The target was a DUF4387 domain-containing protein.

Target sequence: MKAKKLGELAKTIRSKNAGVNKITFDIIFRDRATYEAVKLSRAITRASMAALYGIGQERISDFVEYDPGLAIKFTIFRRAPSGSAGDGDIFGAQQYAPLLDVPVMLRTTHP

Starting nanobody, numbered sequentially along the chain: QVQLVESGGGLVQPGRSLRLSCAASGYDISLRLMAWYRQAPGKQRELVASITGDGTTLYADSVKGRFTISRDNGKNTVYLQMNSLKPEDTAVYYCNVVGRGYWGQGTQVTVSS

All structures and binding changes were predicted by a computational model rather than measured.

## Variant 1: V98F

Given V98F in CDR3, the variant was expected to fall short of the starting design in binding the target. Neither could be placed reliably on the target, so contacts offered no explanation. The starting design remained the current lead.

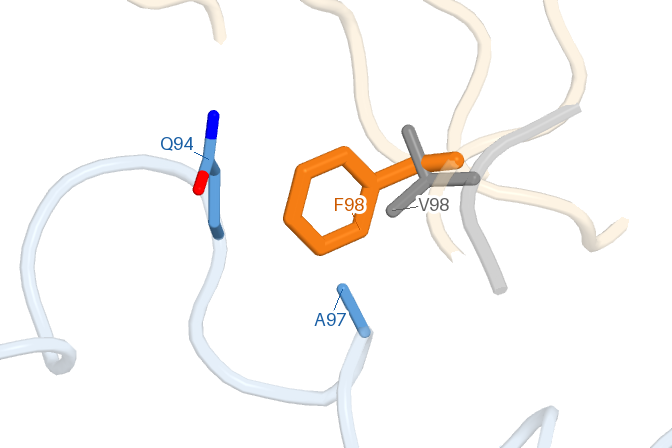
V98F near target Gln94 and Ala97, with the old binder laid onto the new pose (old side chain gray, new orange, target residues blue). Only one of the repeated predictions is pictured each time, with dashes for its possible hydrogen bonds; the text goes by what most predictions agree on, which may be fewer bonds.

## Variant 2: L58Q and Y59I

With L58Q and Y59I in CDR2, the nanobody likely ranked above the current lead as a binder. A defined pose emerged, in which Gln58 packed against target Met105 and Ile59 grazed it. Neither change could be credited alone, and both were carried forward.

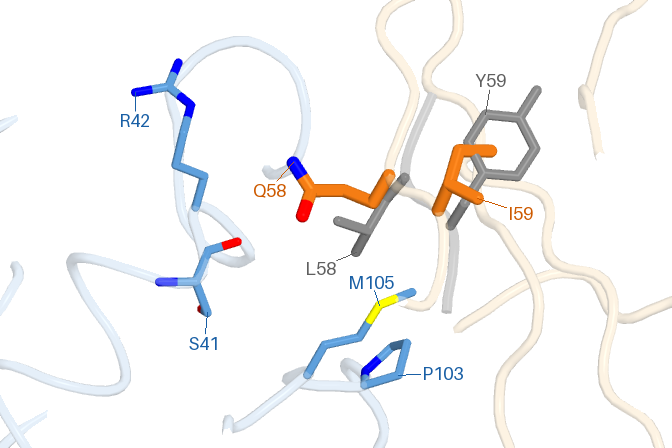
L58Q and Y59I with target Ser41, Arg42, Pro103 and Met105.

## Variant 3: G99R

Modeling suggested that, upon G99R in CDR3, the binder lost much of its affinity. Gly99 had lightly touched target Leu52, Pro98 and Asp101, whereas the arginine variant had no reliable pose. There may have been too little room for a long, charged side chain, despite the nearby acid.

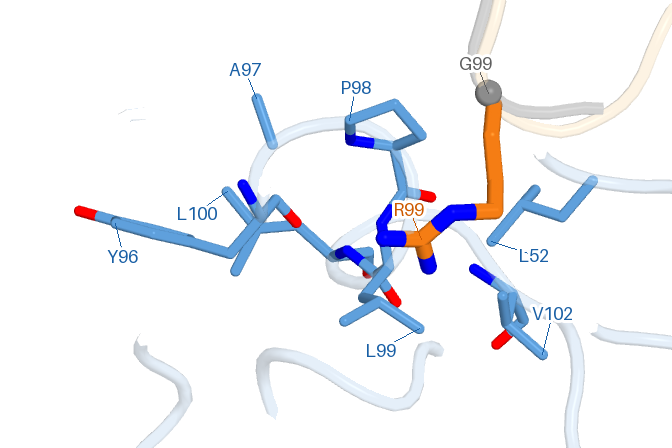
G99R laid onto the earlier design's pose, near target Leu52, Pro98 and Val102.

## Variant 4: R32V and I59L

Given R32V in CDR1 and I59L in CDR2, the variant was expected to bind less well than the current lead. Arg32 had rested on target Gly54, and Ile59 had brushed target Met105. The pose became uncertain, perhaps because valine lacked arginine's reach, although either change could have been responsible.

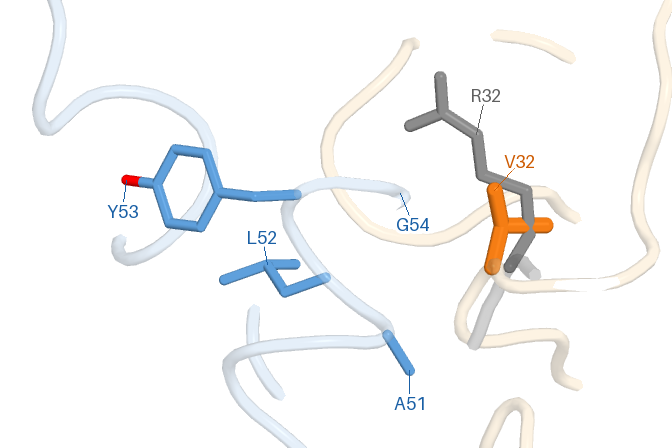
R32V with target Ala51, Leu52, Tyr53 and Gly54.

## Variant 5: D54L and I59V

With D54L and I59V in CDR2, the nanobody likely ranked far below the current lead as a binder. Asp54 had hydrogen-bonded to target Gln57, a bond that leucine's side chain cannot make, and no dependable pose remained. That loss plausibly mattered more than altering Ile59's faint contact with target Met105, but the effects were not separated.

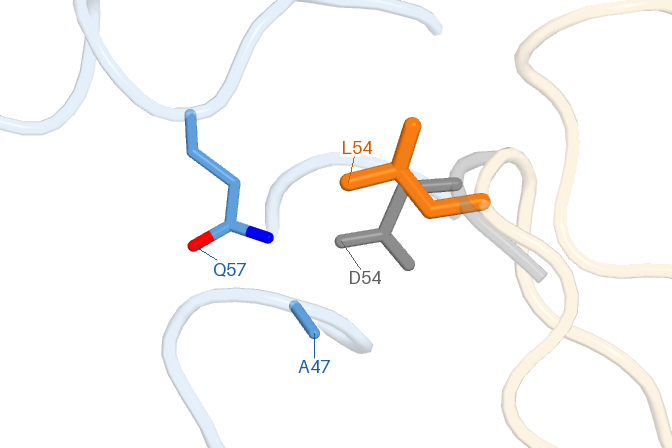
D54L with target Ala47 and Gln57.

## Variant 6: V98Y

Modeling suggested that V98Y in CDR3 sharply reduced affinity. Val98 had packed against target Leu52, while the tyrosine variant could not be placed confidently. Together with the phenylalanine result, this suggested that an aromatic ring was too bulky here.

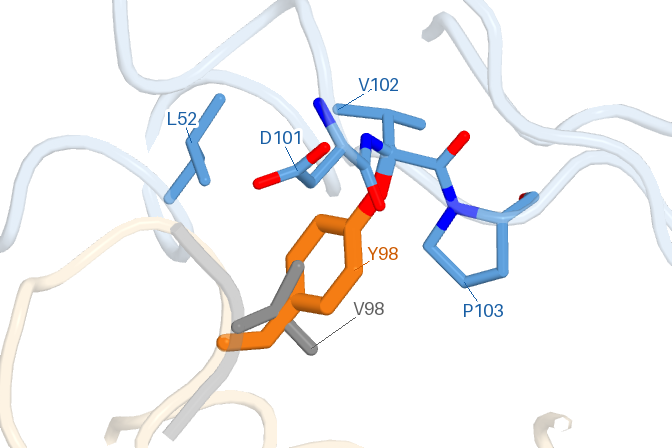
V98Y with target Leu52, Asp101, Val102 and Pro103.

## Variant 7: L33I and G99H

Given L33I in CDR1 and G99H in CDR3, the variant was expected to fall far short of the current lead in binding. Leu33 had formed a backbone-to-backbone hydrogen bond with target Ala51 and packed against target Ala51 and Leu52, while Gly99 had made only glancing contacts. The new pose was unresolved. Branching near the backbone at 33, added bulk at 99, or both may have disturbed the fit.

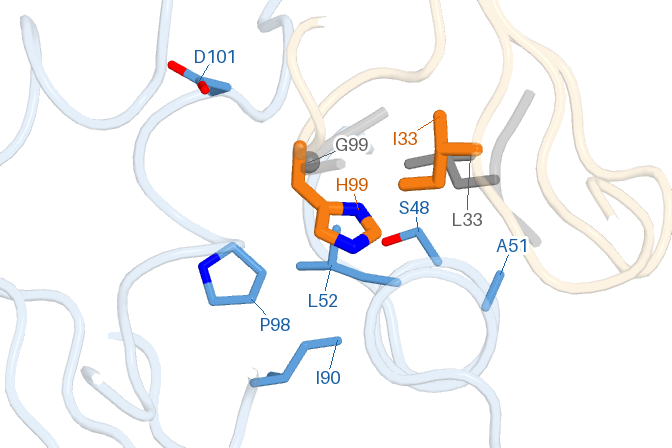
L33I and G99H with target Ala51, Leu52, Pro98 and Asp101.

## Variant 8: L33V

With L33V alone in CDR1, the nanobody likely ranked far below the current lead as a binder. Leu33's contacts with target Ala51 and Leu52 gave way to an uncertain pose. Valine is also hydrophobic, but it is shorter and branches closer to the backbone, so it may have compromised both the packing and the backbone hydrogen bond.

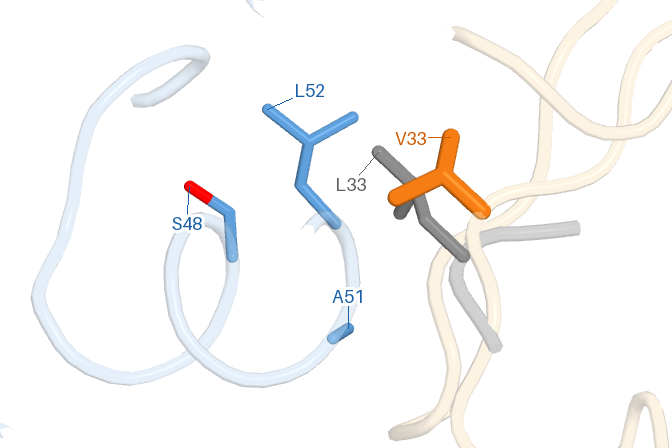
L33V with target Ser48, Ala51 and Leu52.

## Variant 9: L31T and R32K

Modeling suggested that, upon L31T and R32K in CDR1, the binder lost affinity. Leu31 had lain against target Gly54 and Ile55, with Arg32 also on that glycine, and the variant had no clear placement. Lysine preserved the charge, so reduced packing at either position was a possible cause.

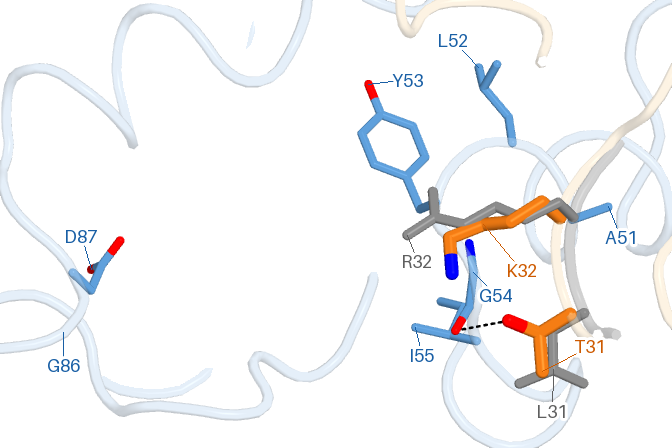
L31T and R32K with target Tyr53, Gly54, Ile55 and Gly86.

## Variant 10: R32Y and V98Y

Given R32Y in CDR1 and V98Y in CDR3, the variant was expected to bind far less well than the current lead. Arg32 and Val98 had contacted target Gly54 and Leu52, respectively, and no reliable pose survived their replacement. V98Y had already been very costly alone, so the result said little about Tyr32.

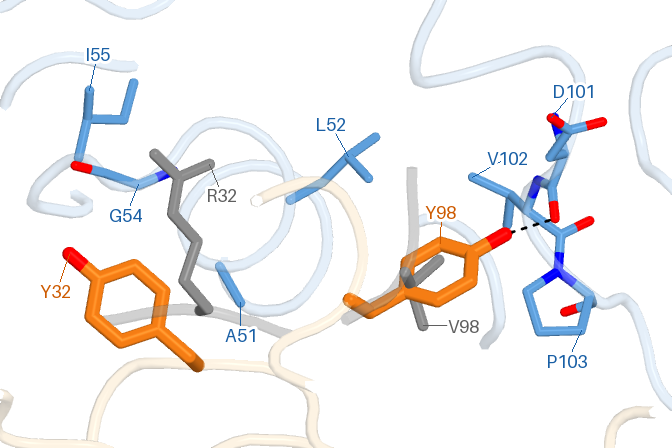
R32Y and V98Y with target Leu52, Gly54, Val102 and Pro103.

## Variant 11: T52Y and Q58Y

With T52Y and Q58Y in CDR2, the nanobody likely ranked far below the current lead as a binder. Thr52 had nestled against the target's helical Ala47, Ser48 and Ala51, and Gln58 against target Met105. The variant's placement was uncertain. A large ring may have crowded the helix, although neither tyrosine was tested alone.

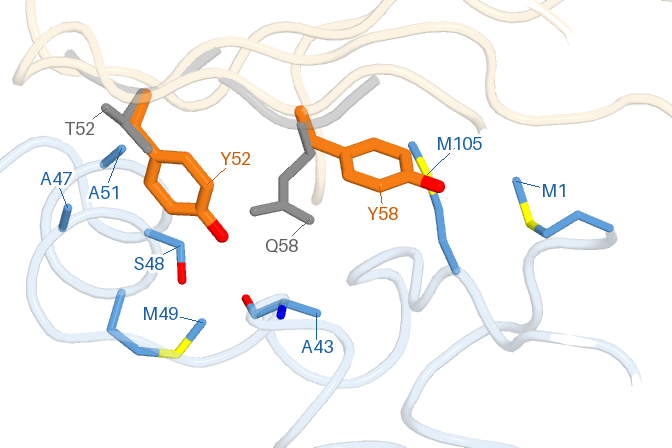
T52Y and Q58Y laid onto the earlier design's pose, near target Ala47, Ser48, Ala51 and Met105.

## Variant 12: T56S

Modeling suggested that, upon T56S in CDR2, the binder gained affinity. Threonine and serine both merely grazed target Ala47, so their contacts did not explain the benefit of removing a methyl group. Ser56 joined Gln58 and Ile59 in the current lead.

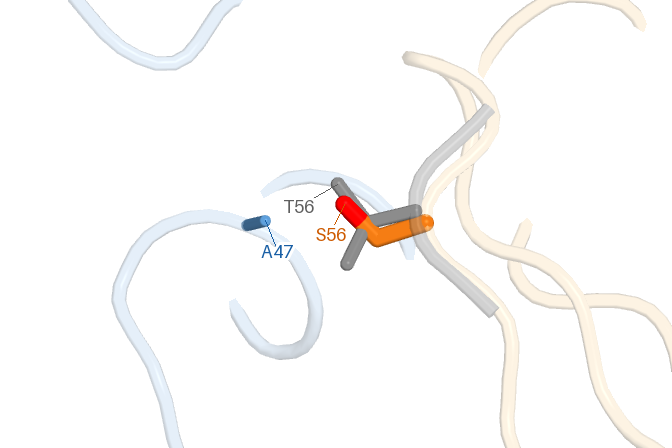
T56S with target Ala47.

## Variant 13: R32Y and V98I

Given R32Y in CDR1 and V98I in CDR3, the variant was expected to surpass the current lead in binding the target. Arg32 had hydrogen-bonded to the backbone of target Leu52 and packed against target Gly54. Tyr32 gave up that bond but lay against both target Tyr53 and Gly54. Val98 had contacted target Leu52 and Val102, whereas Ile98 met target Pro103. Elsewhere, binder Arg100 gained a hydrogen bond to the backbone of target Leu52.

The pair may thus have improved packing while leaving that backbone with a polar partner, isoleucine adding nonpolar reach without a ring's bulk. The individual contributions were not isolated, and both changes were carried forward.

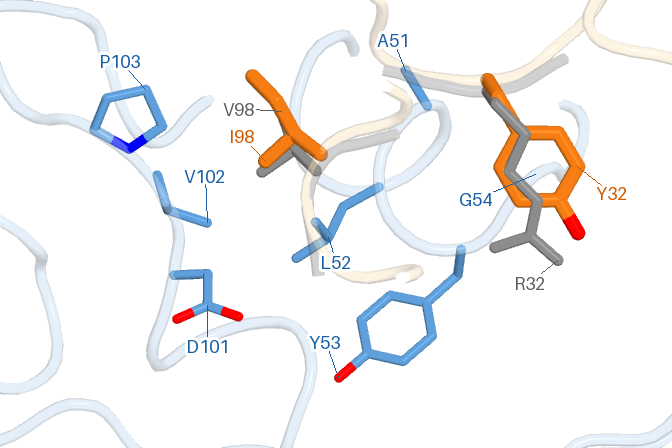
R32Y and V98I with target Leu52, Tyr53, Gly54, Val102 and Pro103.

## Variant 14: T52S and I59L

With T52S and I59L in CDR2, the nanobody likely ranked far below the current lead as a binder. Thr52 had packed against target Ala47, Ser48 and Ala51, but Ser52 only brushed the last of these. Leu59 did not maintain Ile59's light contact with target Met105, and binder Asp54 lost its hydrogen bond to target Gln57. Threonine's methyl group may have helped seat the loop, though I59L could also have contributed to the decline.

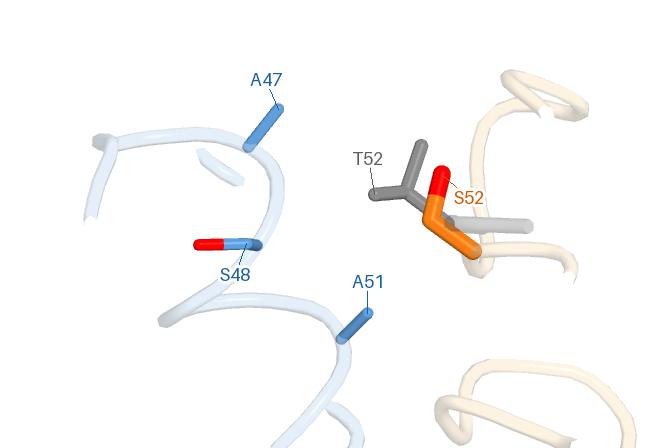
T52S with target Ala47, Ser48 and Ala51.

## Variant 15: I59F

Modeling suggested that, upon I59F in CDR2, the binder lost affinity. Phenylalanine, like isoleucine, only skimmed target Met105. The ring gained no evident packing, and the contacts left the loss unexplained.

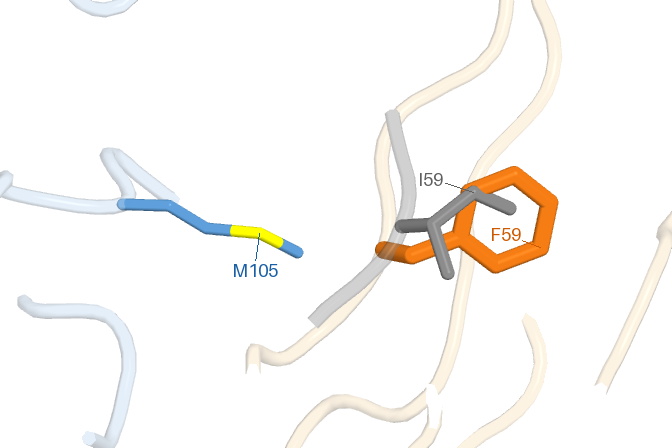
I59F with target Met105.

## Variant 16: L31Y

Given L31Y in CDR1, the variant was expected to fall far short of the current lead in binding. Leu31 had packed against target Gly54, Ile55 and Ala85, whereas Tyr31 kept only the first two. Leucine may have bridged these two target loops better than a flat, more polar side chain could.

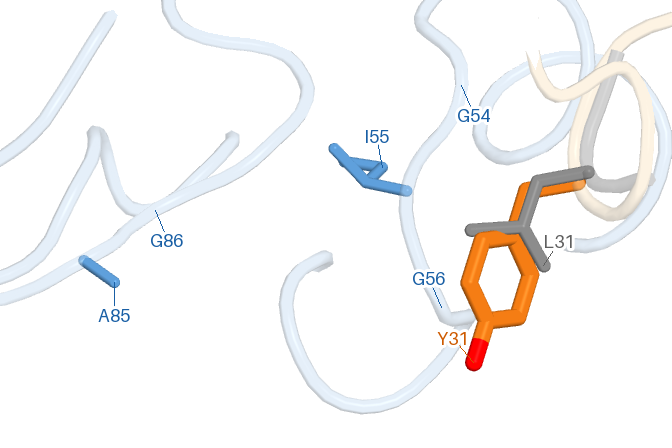
L31Y with target Gly54, Ile55, Gly56, Ala85 and Gly86.

## Final design and target preferences

Variant 13 was the best overall, carrying R32Y, T56S, L58Q, Y59I and V98I. It was predicted to bind far better than the starting nanobody, with moderate confidence in its interface.

Final sequence: QVQLVESGGGLVQPGRSLRLSCAASGYDISLYLMAWYRQAPGKQRELVASITGDGSTQIADSVKGRFTISRDNGKNTVYLQMNSLKPEDTAVYYCNVIGRGYWGQGTQVTVSS

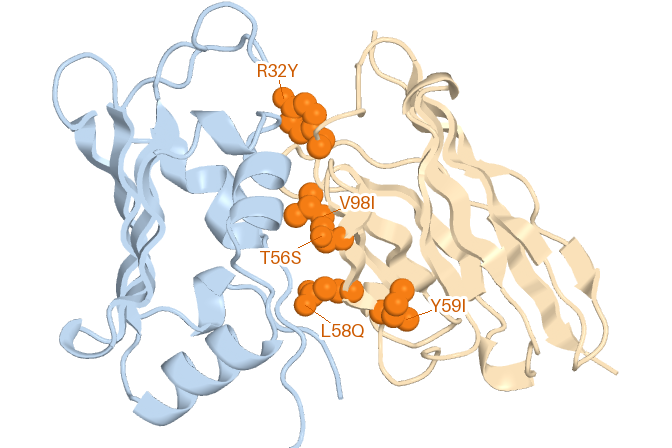
The final complex, with the target pale blue, the binder pale orange and side chains that differ from the start as orange spheres.

The predictions favored a close, largely nonpolar fit along the target from Ala47 to Ile55. In CDR1, this meant leucine at 31 spanning target Ile55 and Ala85, and leucine at 33 combining packing with a backbone hydrogen bond to target Ala51. Aromatic Tyr32 and aliphatic Ile98 were favored as a pair, accompanied by Arg100's bond to the backbone of target Leu52.

In CDR2, the favored design had compact Thr52 against the helix, small Ser56, peripheral Ile59 and polar side chains at 54 and 58. Asp54 hydrogen-bonded to target Gln57 and, in the final model, Gln58 to the backbone of target Ser41. In the framework, Leu47 packed against target Ala3, Pro103 and Met105, Asp61 contacted target Met1, and Lys64 lay near the like charge of target Arg107, but none of these positions was varied.

The predictions argued against aromatic rings at binder positions 31 and 98, phenylalanine at 59, valine at 33 and arginine in place of Gly99. Replacing Thr52 or Asp54 was also disfavored, although that evidence came only from paired changes.